# Reshaping a Minibinder for a SurA N-terminal Domain-Containing Protein

The starting design was a 68-residue minibinder with four helices. It sat against a SurA N-terminal domain-containing protein from unclassified Candidatus Aminicenantes.

Target sequence, possibly one domain of the protein: MAPVLLLLWLHPGQPQVVDCIVAEVNGKALTLTDVRILQEFAIGPEHKDGDPPVTLRQTLEEAINRRVVIDLVREDIEVTKKETDDLLLLWKGRFEAEQWQERLAAYGLQEEALRPYLEEVIRYIKTIDLRFGRGVDVSRQDIERYYEEEYRPFERSLGREPKPLVQAAAEIEDRLKSEKAGQQATTWVRSLRAQAEVRINDRCLEQAR

Starting binder sequence: MKEFFNLLKKYSKAVEEGDEEAEEELFEELAEEFEKESGKYSEWVFFILAYIFGDPAKRAIEKLERRV

A model of the two together, with the target as the first chain:
Amino acid sequence: MAPVLLLLWLHPGQPQVVDCIVAEVNGKALTLTDVRILQEFAIGPEHKDGDPPVTLRQTLEEAINRRVVIDLVREDIEVTKKETDDLLLLWKGRFEAEQWQERLAAYGLQEEALRPYLEEVIRYIKTIDLRFGRGVDVSRQDIERYYEEEYRPFERSLGREPKPLVQAAAEIEDRLKSEKAGQQATTWVRSLRAQAEVRINDRCLEQAR
Amino acid sequence: MKEFFNLLKKYSKAVEEGDEEAEEELFEELAEEFEKESGKYSEWVFFILAYIFGDPAKRAIEKLERRV
């Protein structure tokens, strides 16, 4: 029966033992399983498609940051079933079909198990957009400064004659609004995290390697 | 939908590199593909996915969404 004993180590998805609470955010738990799923399916808006895989610790840090925001606005930001259904379909589209099924099987998951994580991403992004998406102003001076200090040098570095300010202004304004909103969001999330009750269990995290 | 993902990735790269000809061509392709796909899915889903293809892609989606 020695060959049969090799089958006893069958599945990485065995439900035994290794799950633990890796972090608490304002009294609400994140488990090691949560973070492994987030990592395995690259769930979250923080990394570009095609980027190298991030570590489990990076995944955890990003999840904590989302949770501090979500905890603030939980009931005020609605996420519909259709929004979650749609995001699941589109997220699945980032993977080859065989790869997707293999990842689900490796963790013993049905596709529906991903919905709570995707719902949190939707709520997080809606919160960021509602707070920073419309209230960011840029001044004419900011546009003029960017034109002289960034736009012109960049165009010349490419061997091109820069367009006049009047032709570039709308593009510069869009870019500055986006950059300023992103900076404000980052600063705000850091501030929320600094005020939150965050506890990380490093021993739990190191079990996953 | 993979075509849309590929276009977002290429568009973001073209903007970052300052390749204005590619940028213009890819934006027109994005607009066409967005028209095909946008009625099938919730608005927020496209906005969320744009985050993972870079800031230029996010701004492009914002422009396309404002046409409604």

The binder's third helix lay along a hydrophobic patch formed by target Leu87, Leu90, Trp91, Ile122 and Ile125. In its first helix, Phe5 rested on target Leu90 and Gly93. In its second, Glu20 paired with target Arg160, while Asp55 and Arg59 in its fourth met target Ser178.

All structures and binding outcomes here were computational estimates, and none was measured. Each candidate was built from, and compared with, the best design so far, called the template.

## 1. Positions 40 and 59

Changing lysine 40 to arginine and arginine 59 to glycine gave a candidate that scored below the template. Arg40 made a backbone hydrogen bond to target Lys82, but Gly59 gave up the packing against target Arg175 and Ser178. Glycine has no side chain and tends to loosen helices, which may have outweighed the new bond. Neither change was kept.

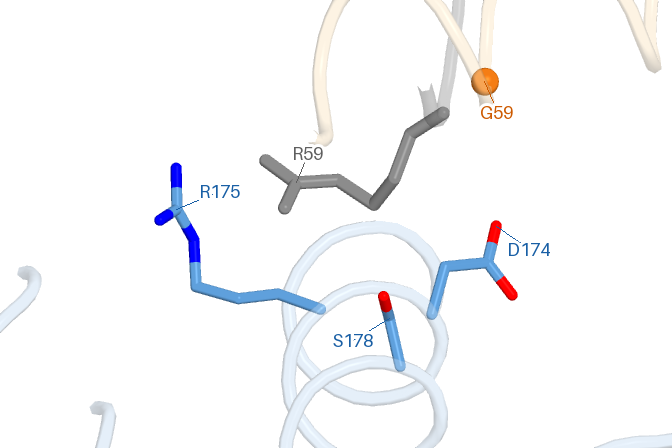
Binder arginine 59 (old side chain, gray) to glycine (new residue, orange), with target Asp174, Arg175 and Ser178 (blue). Each close-up shows one of several predicted models, with close polar atoms joined by dashes; a bond that most other predictions lack is treated as absent in the text.

## 2. Positions 17, 41 and 52

Glutamate 17 to asparagine, tyrosine 41 to proline and isoleucine 52 to threonine together scored far below the template, which stayed in place. The candidate could not be placed reliably on the target. Tyr41 had rested on target Asp86 and Leu90, and Ile52 on target Trp91 and Arg94. Proline may have distorted the loop, or threonine may have been too small and polar for its site.

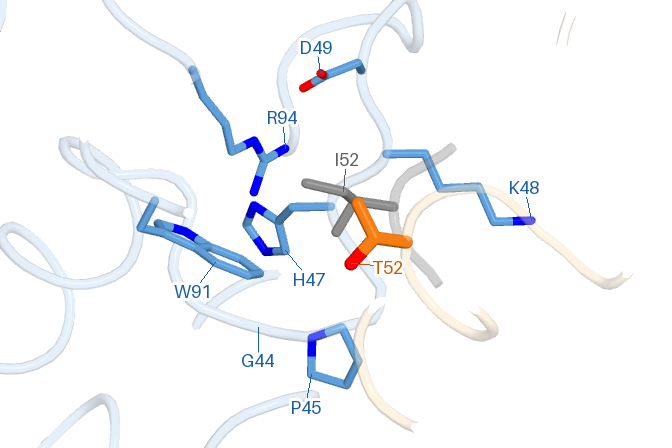
Binder isoleucine 52 to threonine, with target Asp49, Trp91 and Arg94 among the neighbours.

## 3. Positions 5 and 48

With phenylalanine 5 changed to tyrosine and isoleucine 48 to valine, the modelled interaction became much stronger. Tyr5 kept an aromatic ring but added a hydroxyl, and it hydrogen bonded to target Glu46 and Arg94. In the third helix, the smaller Val48 stayed on target Leu87 and exchanged target Ile122 and Ile125 for Trp91 and Val121. Binder Tyr51 also reached target Tyr124.

The new hydrogen bonds, a better hydrophobic fit or both could explain the gain. This candidate became the template.

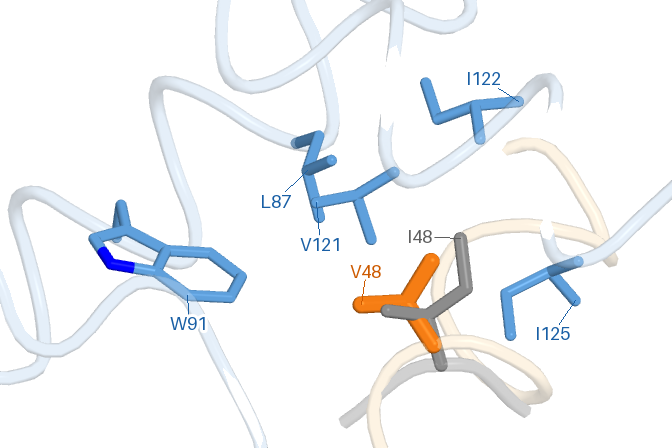
Binder isoleucine 48 to valine, with target Leu87, Trp91, Val121, Ile122 and Ile125.

## 4. Positions 42 and 59

Serine 42 to aspartate, paired with arginine 59 to proline, was predicted to diminish binding and was dropped. In the loop, Asp42 retained the backbone hydrogen bond to target Asp86 but put a negative charge beside target Glu83. Pro59 touched target Asp174 while losing target Arg175 and Ser178. Charge repulsion and a disturbed fourth helix were both plausible costs.

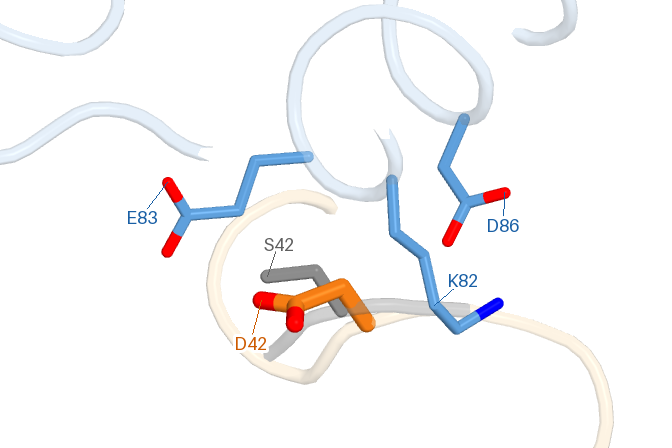
Binder serine 42 to aspartate, with target Lys82, Glu83 and Asp86.

## 5. Positions 13 and 42

The candidate carrying lysine 13 to asparagine and serine 42 to arginine was far inferior by the score and was discarded. Lys13 had made no consistent target contact, whereas Ser42 had sat against target Glu83 and Asp86. Arginine might seem suited to those acids, yet no dependable arrangement of the complex emerged. Alongside the aspartate result, this suggested that position 42 needed a small residue, although neither replacement was tested alone.

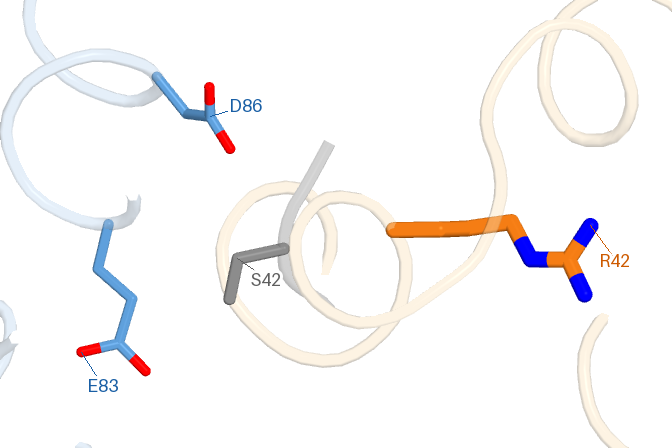
Binder serine 42 to arginine, superimposed on the template's pose, with target Glu83 and Asp86.

## 6. Positions 44 and 55

Tryptophan 44 to isoleucine and aspartate 55 to leucine left the score essentially unchanged, so the template stood. Ile44 kept target Glu83 and Lys126 and gained Ile122, but no longer reached target Ile125 or Asp129. Leu55 traded a hydrogen bond to target Ser178 for packing along target Arg175, Ser178 and Glu179. The changes may each have been neutral, or they may have cancelled out.

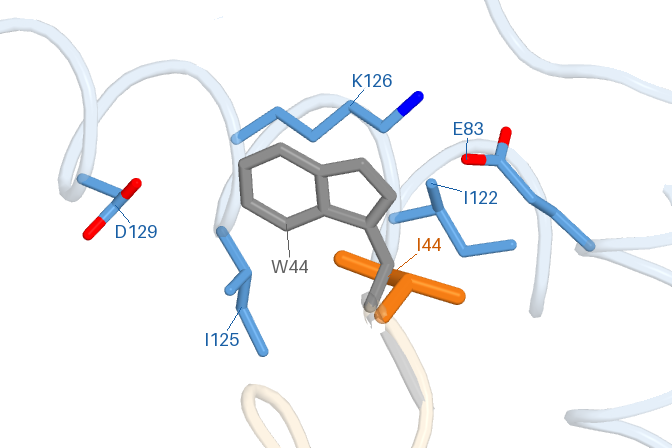
Binder tryptophan 44 to isoleucine, with target Glu83, Ile122, Ile125, Lys126 and Asp129.

## 7. Positions 20 and 55

Combining glutamate 20 to lysine with aspartate 55 to leucine was predicted to boost binding. Glu20 had touched target Arg160 but lain near the similarly charged target Glu155. Lys20 instead formed a salt bridge with target Glu171, while Leu55 leaned on target Glu179. Binder Tyr51 also gained a hydrogen bond to target Glu62.

Better charge matching was a plausible cause, although Leu55 may have contributed. Both changes entered the template.

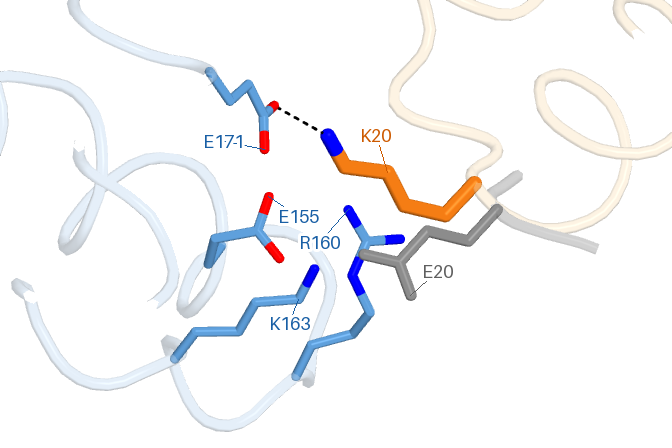
Binder glutamate 20 to lysine, with target Glu155, Arg160, Lys163 and Glu171.

## 8. Positions 44 and 47

After tryptophan 44 was changed to phenylalanine and phenylalanine 47 to methionine, the modelled interaction became much weaker. Trp44 had covered target Ile125, Lys126 and Asp129, whereas Phe44 met target Glu83 and Ile122. Met47 reached target Asp129, but the binder shifted and lost backbone hydrogen bonds to target Lys82 and Arg160. Since isoleucine had been tolerated at position 44, reduced size alone was an unlikely explanation. The template was retained.

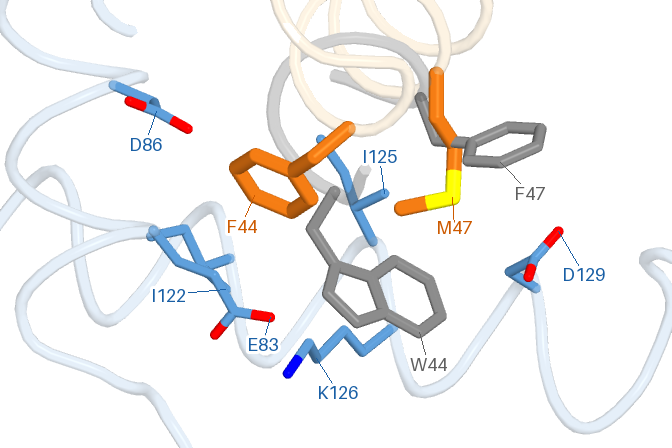
Binder tryptophan 44 to phenylalanine and phenylalanine 47 to methionine, with target Glu83, Ile122, Ile125, Lys126 and Asp129.

## 9. Positions 41, 47 and 65

Tyrosine 41 to histidine, phenylalanine 47 to lysine and glutamate 65 to lysine scored about level with the template and were not adopted. Phe47 had only grazed target Ile125, while Lys47 formed a salt bridge with target Asp129. However, His41 largely withdrew from target Asp86, and binder Lys20 lost its bridge to target Glu171. Position 65 stayed out of the interface. Gains and losses may have balanced.

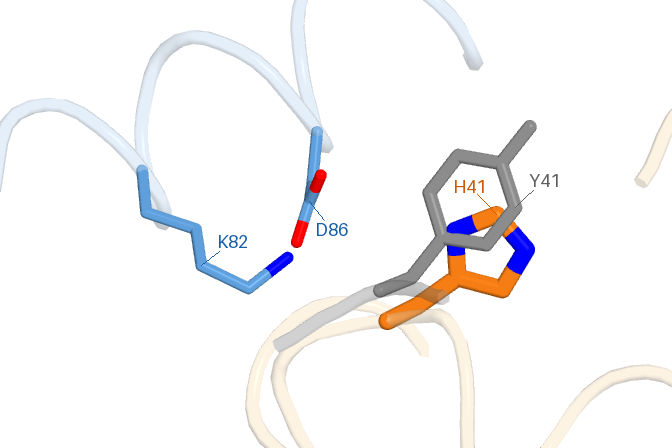
Binder tyrosine 41 to histidine, with target Lys82 and Asp86.

## 10. Positions 47, 51 and 53

Phenylalanine 47 to tryptophan, tyrosine 51 to phenylalanine and phenylalanine 53 to asparagine were predicted to diminish binding sharply, and the template stood. Without its hydroxyl, residue 51 lost hydrogen bonds to target Glu62 and Arg66, and its broad packing shrank to target Tyr124 and Ile125. Positions 47 and 53 made little contact before or after. The hydroxyl was therefore the leading suspect, although its effect was not isolated.

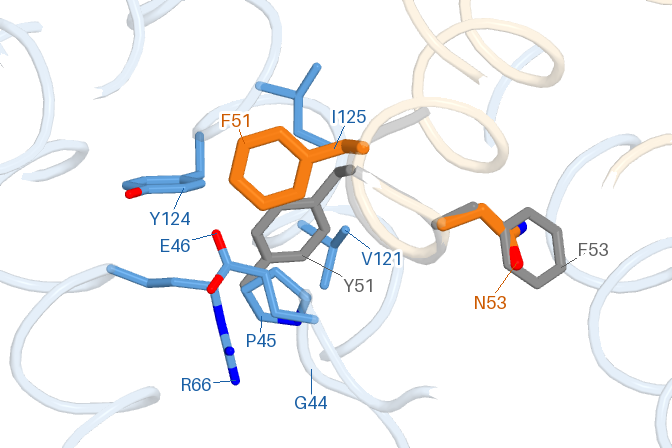
Binder tyrosine 51 to phenylalanine and phenylalanine 53 to asparagine, with target Pro45, Glu46, Arg66, Tyr124 and Ile125.

## 11. Positions 12, 22 and 47

Serine 12 to valine, alanine 22 to lysine and phenylalanine 47 to lysine produced a candidate that scored above the template and replaced it. Lys47 lay against target Asp129, a suitable neighbour for a positive side chain. Binder Lys20 moved from target Glu171 to Phe154, and binder Glu24 formed a salt bridge with target Arg160.

Neither Val12 nor Lys22 consistently touched the target, so any contribution from them was presumably indirect. Lys47 had also appeared in a neutral candidate and could not take sole credit.

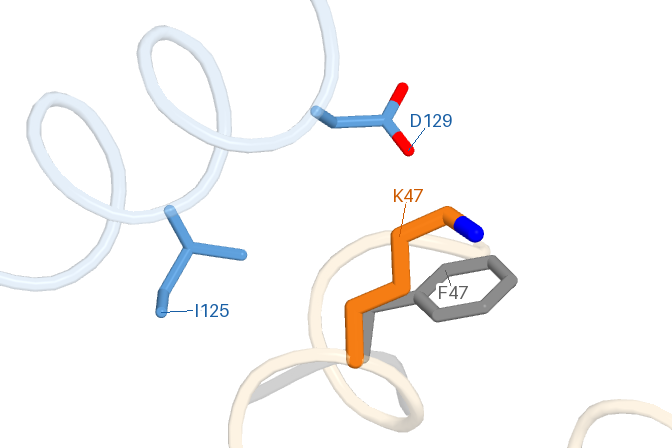
Binder phenylalanine 47 to lysine, with target Ile125 and Asp129.

## 12. Positions 2 and 20

Changing lysine 2 to asparagine and lysine 20 to phenylalanine made no appreciable difference to the score. Residue 2 still only brushed target Gly93. Phe20 lay against target Phe154 and Leu158 as lysine had, suggesting that lysine's long hydrocarbon stem already served this surface adequately. The template kept both lysines.

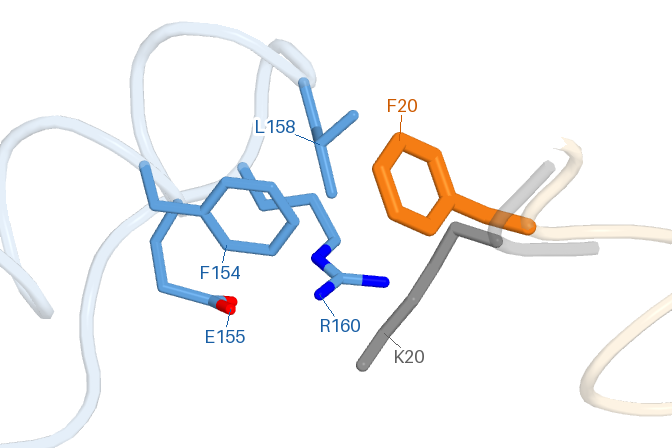
Binder lysine 20 to phenylalanine, with target Phe154, Glu155, Leu158 and Arg160.

## 13. Positions 16 and 49

The pairing of glutamate 16 to lysine with leucine 49 to isoleucine was inferior by the score and was set aside. Glu16 had rested against target Lys48, whereas Lys16 scarcely met that loop, perhaps because the positive charges repelled. The nearby salt bridge from binder Lys13 to target Asp49 also disappeared. Ile49 preserved contact with target Leu90, though its different branching may have mattered.

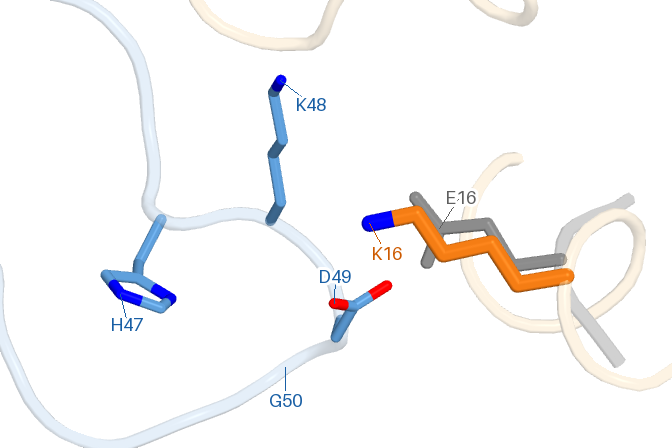
Binder glutamate 16 to lysine, with target His47, Lys48, Asp49 and Gly50.

## 14. Positions 1 and 16

With methionine 1 changed to isoleucine and glutamate 16 to leucine, predicted binding held steady, and the template remained. Ile1 took over the contact with target Leu90, and Leu16 that with target Lys48. A negative charge at position 16 thus appeared dispensable when the packing was preserved.

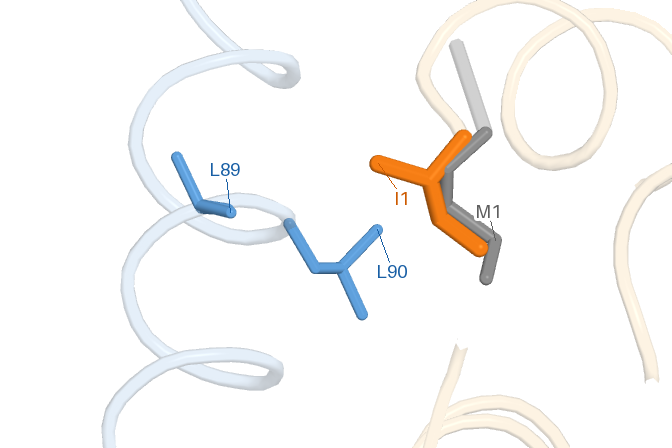
Binder methionine 1 to isoleucine, with target Leu89 and Leu90.

## 15. Positions 48, 53 and 62

Valine 48 to leucine, phenylalanine 53 to isoleucine and glutamate 62 to valine scored far below the template and were not kept. Leu48 reached target Leu90 and Ile125 but lost target Val121. Ile53 made only marginal contact with target Glu46, and Val62 could not supply glutamate's hydrogen bond to target Ser178. Contacts with target Lys48, Asp49 and Phe154 vanished too. The bulkier leucine may have unsettled the fit, but any of the changes could have contributed.

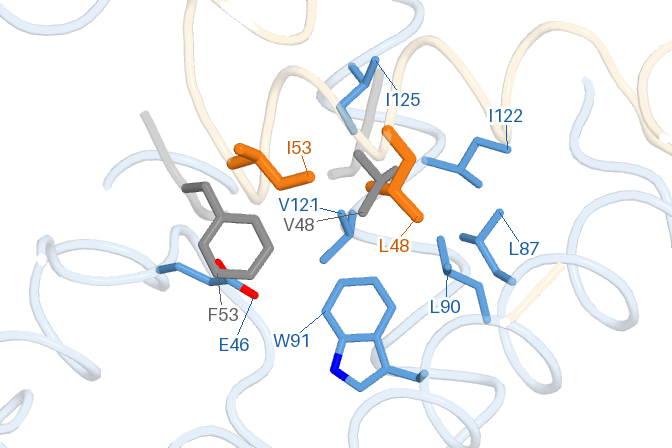
Binder valine 48 to leucine and phenylalanine 53 to isoleucine, with target Glu46, Leu87, Leu90, Trp91, Val121 and Ile125.

## The resulting design and the target's preferences

Candidate 11 was the best overall and scored far above the start. It carried Tyr5 and Val48 from candidate 3, Lys20 and Leu55 from candidate 7, and its own Val12, Lys22 and Lys47.

Final binder sequence: MKEFYNLLKKYVKAVEEGDKEKEEELFEELAEEFEKESGKYSEWVFKVLAYIFGLPAKRAIEKLERRV

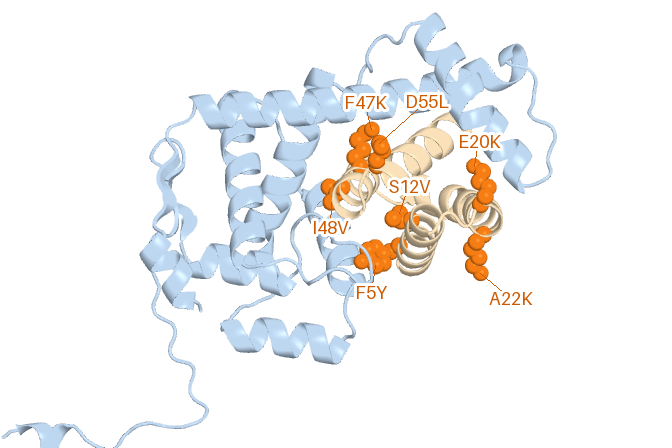
The final complex, with the target pale blue, the binder pale orange and side chains differing from the start as orange spheres.

The predictions favored a hydrophobic centre bordered by polar contacts. Binder Trp44, Val45, Val48, Leu49 and Ile52 covered the target's nonpolar patch, with compact valine apparently preferred at position 48. Tyrosines suited positions 5 and 51, combining ring packing with hydrogen bonds, the first to target Glu46 and Arg94 and the second to target Glu62 and Arg66.

Around the edge, the favored design had a small serine at 42, lysine at 47 beside target Asp129, and arginine at 59 and glutamate at 62 near target Ser178. Either lysine or phenylalanine at 20 could cover target Phe154 and Leu158.

Although changes were always tested in groups, the predictions argued against large or charged residues at 42, glycine or proline at 59, a positive charge at 16, extra bulk at 48 and removal of the hydroxyl from Tyr51.